User: The target is DNA primase from Gammaproteobacteria: MAGRIPRVFINDLLARTDIVDLIDARVKLKKQGKNFHACCPFHNEKTPSFTVNGEKQFYHCFGCGAHGNAIDFLMNYDKLEFVETVEELAAMHNLEVPFKQAAAPARSSAIRGKRFIS

The starting nanobody, numbered sequentially along its chain, is: QVQLVESGGGLVQAGGSLRLSCAASGATDSLTSVTWFRQAPGKEREFVAAVSFPGDITTYLPSVKGRFTISRDNAKNTVYLQMSSLKPEDTAVYYCGGIKGGGVPTGRGIDYWGQGTQVTVSS

Predicted complex (target, then binder):
């Protein structure tokens, strides 16, 4: 069941998602010029340092360094694993995740010399 | 591991311009943003401007917006603060601070500080 998700699907999903709306539903944002601001949900602060940019579809906290796209935000805020996050976001857009068949892993002797794969 | 060195400060007449530099060295690939702060004698350190390296997001203190511009040169690992239309109120020691991050929420503040550069705006 745990297959790879095509990168083109992930990029399409992100292109369909407005990070500003996604974040604002969870953390109330205030518009300031090209950016939106709030106190960061990932660390304790009184001064807003959490910044969201709608044109770049990216967030960055200048107080703690937390950053990313919509998928990164959901993983960190909702504490979801990557596949769970992609599935949830796809469901919001009435899409099914097109899992690829996993490539055959390297044989067992190579695995002993390597520290992955899952 | 990251060292930050400010330069470009000095004495300038009101209405003049200066460009400050924040040169980063060491393990700079872990650095996710640079922020300029300033501190006048007897005052608290004040945020001035910042740039995030992921996404190139910039933000400014409202009182400097339109007069100051933050930019970076990745080839030189240097962040600049172009200051124009300087006022005596801009007189301060200017510091750059850097945040080390990997995109994982950490709750850390500024990880690296420079030594500061004096800017003096005379009337």
């Amino acid at each position: 069941m745990a297959g790879r998700i095509p990168r083109v699907f992930i990029n399409d999903l992100l292109a369909r998602t407005d990070i500003v709306d996604l974040i604002d539903a969870r953390v109330k944002l205030k518009k300031q010029g090209k950016n939106f601001h709030a106190c960061c949900p990932f660390h304790n602060e009184k001064t807003p340092s959490f910044t969201v940019n709608g044109e770049k579809q990216f967030y960055h906290c200048f107080g703690c360094g937390a950053h990313g796209n919509a998928i990164d935000f959901l993983m960190n805020y909702d504490k979801l694993e990557f596949v769970e996050t992609v599935e949830e976001l796809a469901a919001m857009h009435n899409l099914e995740v097109p899992f690829k068949q996993a490539a055959a892993p390297a044989r067992s002797s190579a695995i002993r010399g390597k520290r992955f794969i899952s | 591991q990251v060292q930050l060195v400010e330069s470009g400060g000095g004495l300038v007449q009101a209405g003049g311009s200066l460009r400050l530099s924040c040169a980063a060295s060491g393990a700079t690939d872990s650095l996710t943003s640079v922020t300029w702060f300033r501190q006048a004698p007897g005052k608290e350190r004040e945020f001035v401007a910042a740039v995030s390296f992921p996404g190139d997001i910039t933000t400014y203190l409202p009182s400097v917006k339109g007069r100051f511009t933050i930019s970076r040169d990745n080839a030189k690992n240097t962040v600049y603060l172009q200051m124009s239309s300087l006022k005596p109120e801009d007189t301060a020691v200017y510091y750059c601070g850097g945040i080390k991050g990997g995109g994982v929420p950490t709750g850390r503040g500024i990880d690296y500080w420079g030594q500061g550069t004096q800017v003096t705006v005379s009337s």

Every structure and binding outcome here is predicted from a modelled interface, not measured.

In the first trial, would I99R strengthen the binder's grip? Its CDR3 residue I99 rests against target F62 and G63.

Expert: No, the predicted grip weakens greatly. No reliable bound arrangement emerges, perhaps because a long, charged arginine suits this nonpolar contact poorly. The starting design remains the current lead.

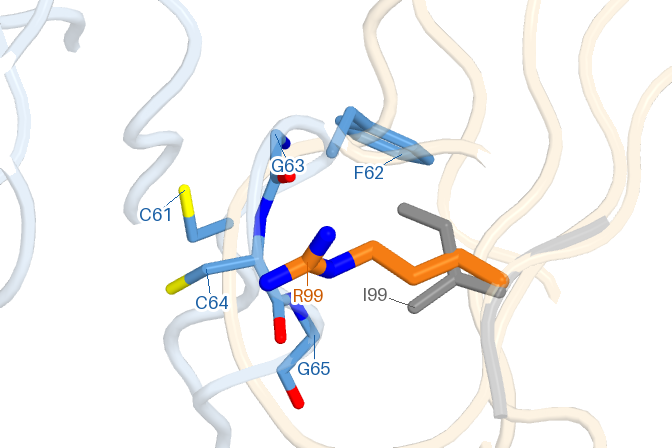
I99R is overlaid on the earlier pose near target F62 and G63, with the old side chain gray, the new one orange and target residues blue. In every panel, a dashed line is a polar contact in that particular model; only those that persist from model to model count as bonds in the text.

User: Do G55A, T59V and G103R together favour binding or disfavour it? In CDR2, G55 has a backbone hydrogen bond with target K56, and T59 contacts target F62. In CDR3, G103 grazes target A66, H67 and N76.

Expert: They strongly favour predicted binding, and all three enter the current lead. A55 meets target F58, and V59 contacts target H37, T51 and F62. R103 forms a salt bridge with target D72 and a backbone hydrogen bond with N76. Both nonpolar packing and charge pairing plausibly help, though their contributions cannot be separated.

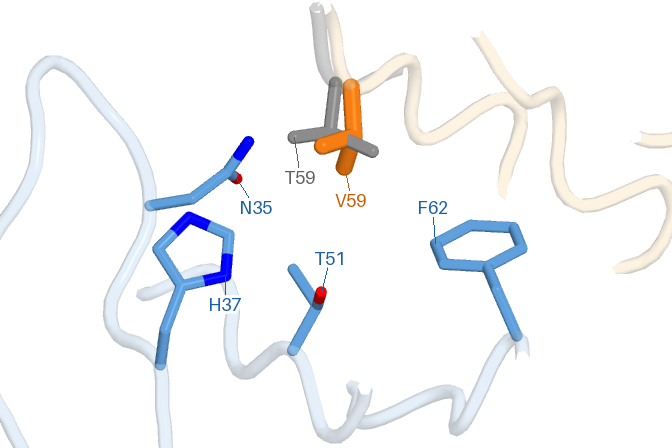
T59V is shown with target N35, H37, T51 and F62.

User: Up, down, or flat: binding after P54L, P105V and G109P? P54 touches target F58, H60 and H67, P105 touches target F42, A66 and N76, and G109 skims target G63 and C64.

Expert: Far down, by prediction. L54 keeps its partners, V105 loses target A66, and P109 skims only target G63. These small shifts explain little, but removing two prolines and adding another may disturb the loops' shapes.

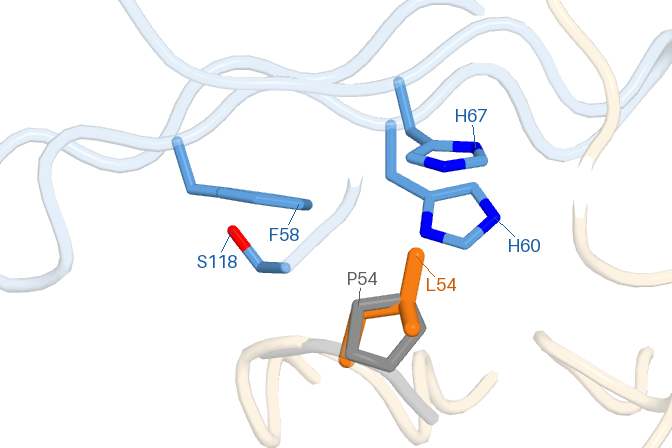
P54L is shown with target F58, H60 and H67.

User: Could T58N, R103S and R108S give a tighter hold? T58 has a backbone hydrogen bond with target N35, R103 pairs with target D72, and R108 brushes target G63 and C64.

Expert: No, a much looser hold is expected. The backbone bonds to target N35 and N76 survive, as do the light contacts at binder position 108, but S103 loses target D72. The missing salt bridge is a likely cause, though it is not isolated.

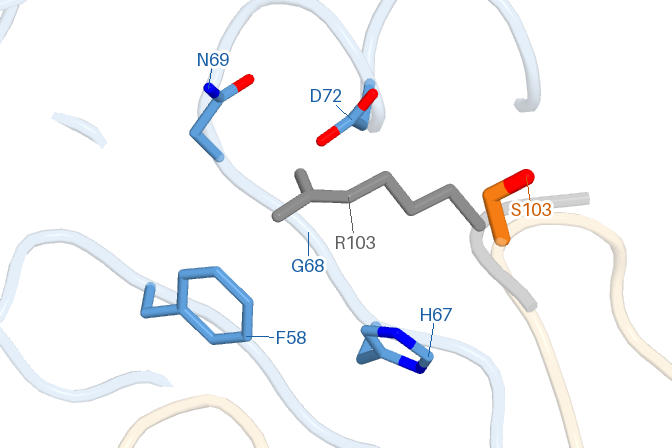
R103S is shown with target H67, N69 and D72.

User: Does T32S bring about stronger binding than the current lead's? In CDR1, T32 leans on target H67.

Expert: No, computed binding weakens sharply. S32 only grazes target H60, G65 and H67. Binder P54 loses target H60 and H67, and the hydrogen bond to H60 passes from binder S52 to S33. Threonine's methyl group may support the neighbouring packing in this design.

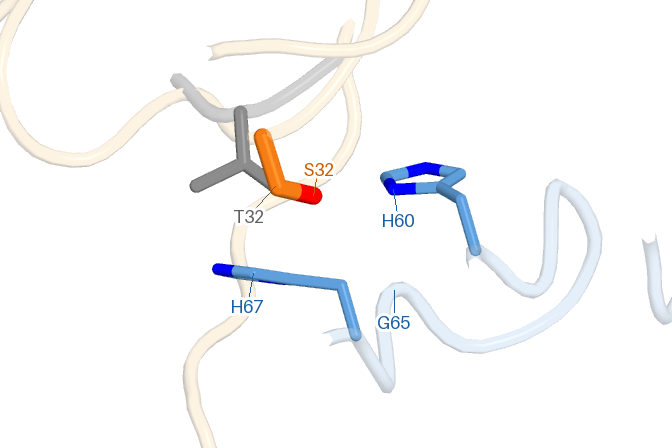
T32S is shown with target H60, G65 and H67.

User: Does P105G make the association less stable? P105 sits against target F42, A66 and N76.

Expert: Yes, the modelled association becomes less stable. G105 only brushes target F42, C64 and A66, and binder R103 loses its salt bridge. In this setting, glycine's flexibility apparently fails to repay the lost packing.

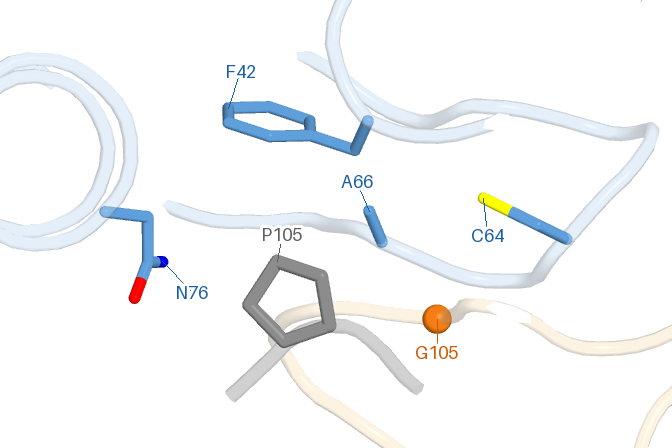
P105G is shown with target F42, C64, A66 and N76.

User: Would S33D, G101Q and V104L strengthen the grip? S33 contacts target H60 and F62, while G101 and V104 lightly touch target H67 and N76, respectively.

Expert: No, the predicted grip is far weaker, with no dependable complex to inspect. A charge beside the aromatic rings or extra bulk in CDR3 could be responsible.

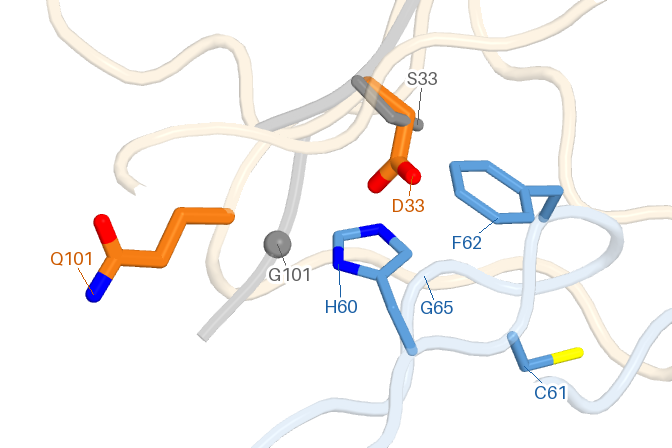
S33D and G101Q are overlaid on the earlier pose near target H60, F62 and G65.

User: Does combining T32S, I99L and P105G favour binding or disfavour it? T32 contacts target H67, I99 contacts target F62 through C64, and P105 contacts target F42, A66 and N76.

Expert: It favours predicted binding, and all three join the current lead. S32 and G105 make only light contacts, but L99 extends to target G65. Binder T106 gains a backbone-to-backbone hydrogen bond with target C64, and binder R103 reaches target M75. T32S and P105G each hurt alone, so leucine may let a more flexible CDR3 settle differently. I99L is untested alone, so the gain belongs to the combination.

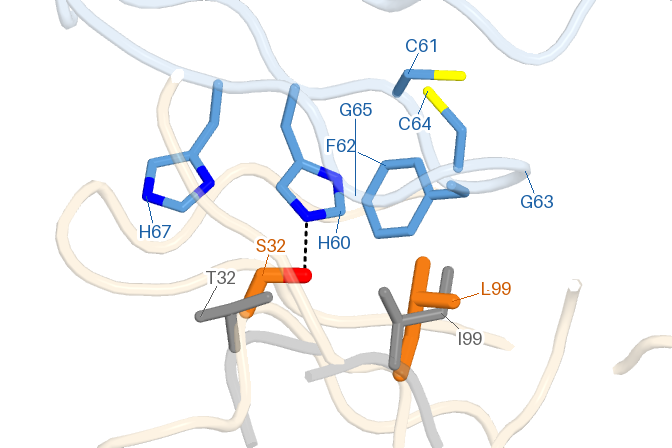
I99L and T32S are shown with target H60 through G65 and H67.

User: Up, down, or flat: binding after S32N, G102Q and T106F? S32 skims target H60, G65 and H67. G102 bonds backbone to backbone with target G65 and H67, as T106 does with target C64.

Expert: Steeply down, in the prediction. N32 gains a hydrogen bond to target H67, but Q102 and F106 lose those backbone bonds. The larger side chains may keep the two backbones apart.

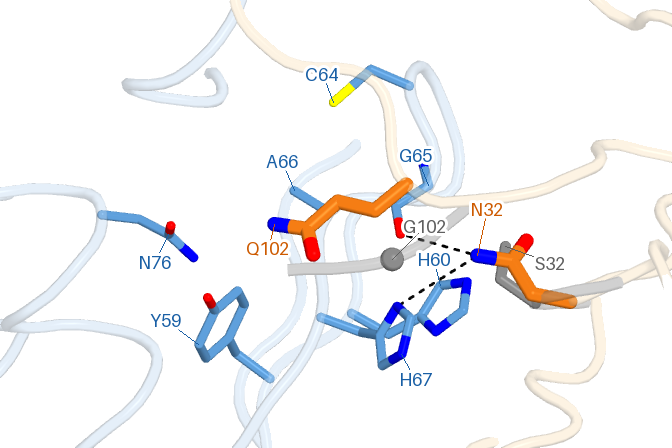
G102Q and S32N are shown with target H60 and C64 through H67.

User: Could S33L, K100I and G107S tighten the hold? S33 lies against target H60 and F62, K100 grazes target C64 and G65, and G107 grazes target C64.

Expert: No, the expected hold is much looser, and the binder cannot be placed reliably. Both trials that enlarge S33 fare badly, suggesting limited room, although each includes other replacements.

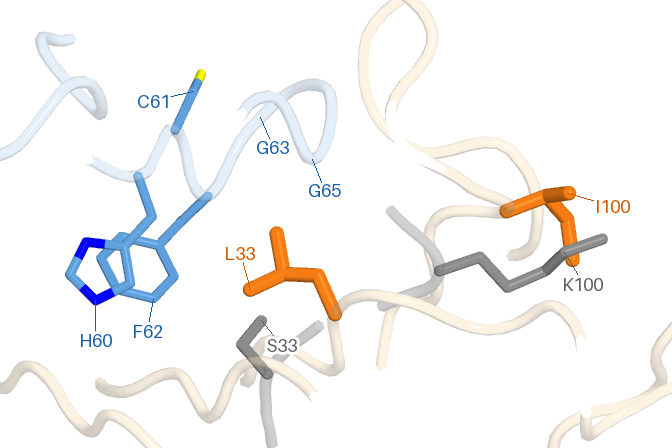
S33L and K100I are shown with target H60, F62 and G65.

User: Do L99I, K100R and G101S yield stronger binding than the current lead's? L99 covers target F62 through G65, K100 brushes target C64 and G65, and G101 brushes target G65 and H67.

Expert: No, computed binding weakens greatly, leaving no trustworthy contacts to explain why. Isoleucine is tolerated in earlier designs, so it may fit the altered loop poorly, or the other replacements may be at fault.

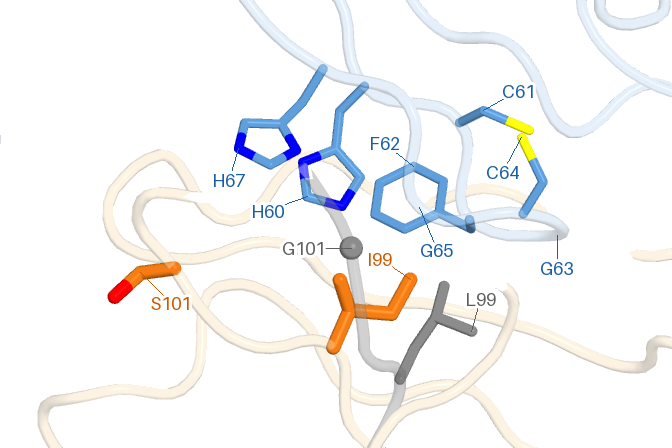
L99I and G101S are shown with target F62 through G65 and H67.

User: Do S52L, T58Q and G101N make the association less stable? S52 contacts target H60 and F62, T58 bonds with target N35, and G101 skims target G65 and H67.

Expert: Yes, it is predicted to be far less stable. No convincing complex forms in the model, so crowding at binder position 52 or 101 is only a possibility.

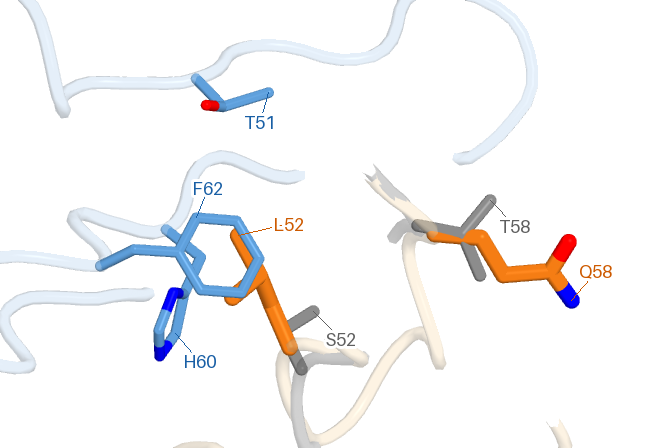
S52L and T58Q are overlaid on the earlier pose near target T51, H60 and F62.

User: Would T106R strengthen the grip? T106 pairs its backbone with that of target C64.

Expert: Yes, it strengthens predicted binding, and R106 joins the current lead. The same backbone bond persists, so the contacts do not explain the gain.

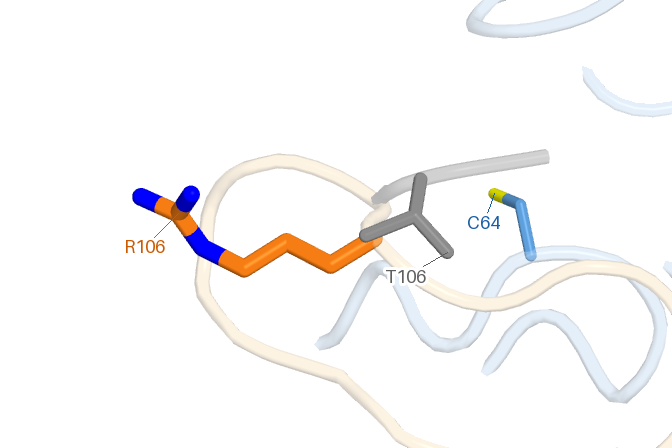
T106R is shown with target C64.

User: Does A50S favour binding or disfavour it? In CDR2, A50 rests on target F62.

Expert: It heavily disfavours modelled binding, and no reliable placement emerges. Serine adds only a hydroxyl, which may be costly to bury against a nonpolar ring without a hydrogen-bond partner.

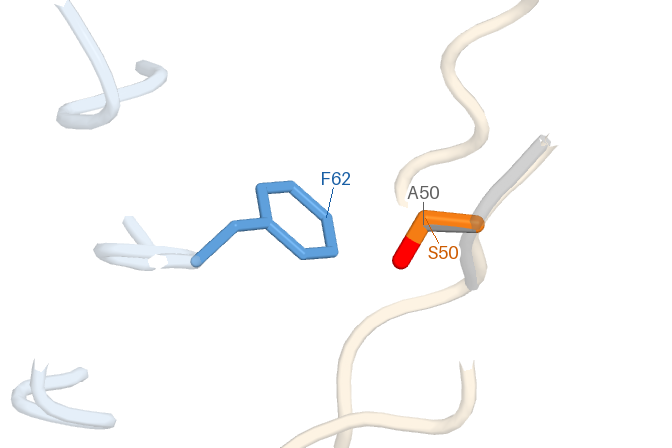
A50S is overlaid on the earlier pose beside target F62.

User: Up, down, or flat: binding after G101E? G101 lightly touches target C64, G65 and H67.

Expert: Far down, as computed. E101 gains a hydrogen bond to target H67, but binder G102 loses its backbone bond to that residue, and binder R103 loses its packing against target D72 and M75. The new side chain seems to displace the loop, costing more than its bond returns.

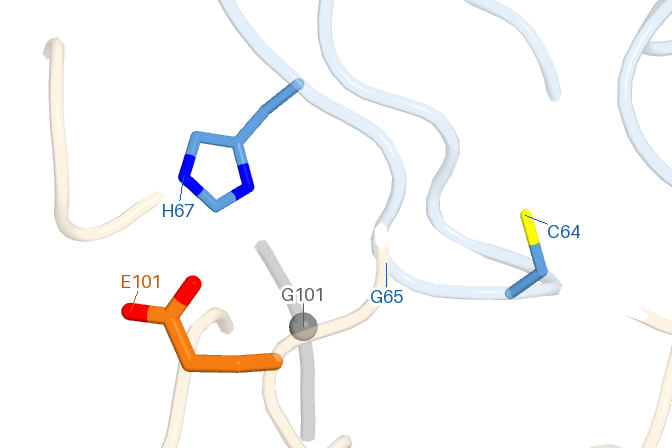
G101E is shown with target C64, G65 and H67.

User: Which design is best overall?

Expert: The current lead, carrying T32S, G55A, T59V, I99L, G103R, P105G and T106R, is predicted to bind far better than the start, with a confidently modelled interface. Its sequence is: QVQLVESGGGLVQAGGSLRLSCAASGATDSLSSVTWFRQAPGKEREFVAAVSFPADITVYLPSVKGRFTISRDNAKNTVYLQMSSLKPEDTAVYYCGGLKGGRVGRGRGIDYWGQGTQVTVSS

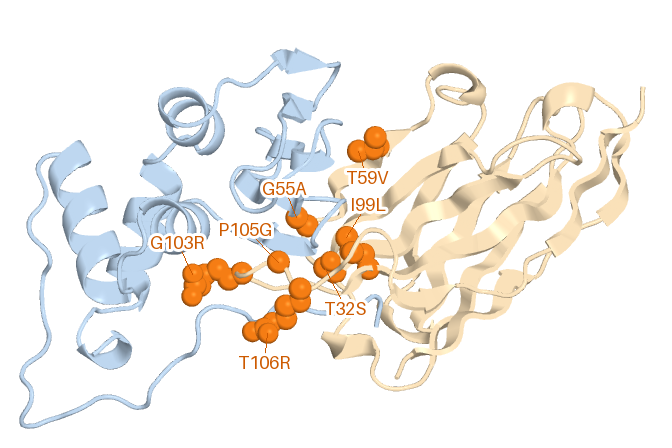
The final complex shows the target in pale blue and the binder in pale orange, with side chains that differ from the start as orange spheres.

User: What does this target want from a binder?

Expert: The predictions favour small or nonpolar side chains around target F58, H60 and F62. Binder S33 and S52 fit against H60 and F62, binder A50, V59 and L99 cover F62, and binder P54, A55 and I57 cover F58.

They also favour a CDR3 that bonds backbone to backbone with target G63, C64, G65 and H67, using binder G102, R106, G107 and G109. Arginine does better than threonine at binder position 106, and a long, positive R103 reaches target D72 and M75.

They argue against a polar group at binder position 50, arginine at 99 and glutamate at 101, and less certainly against added bulk at 33, 52 and 102. Replacements are best judged in context, since T32S and P105G lower predicted binding singly yet improve it together with I99L.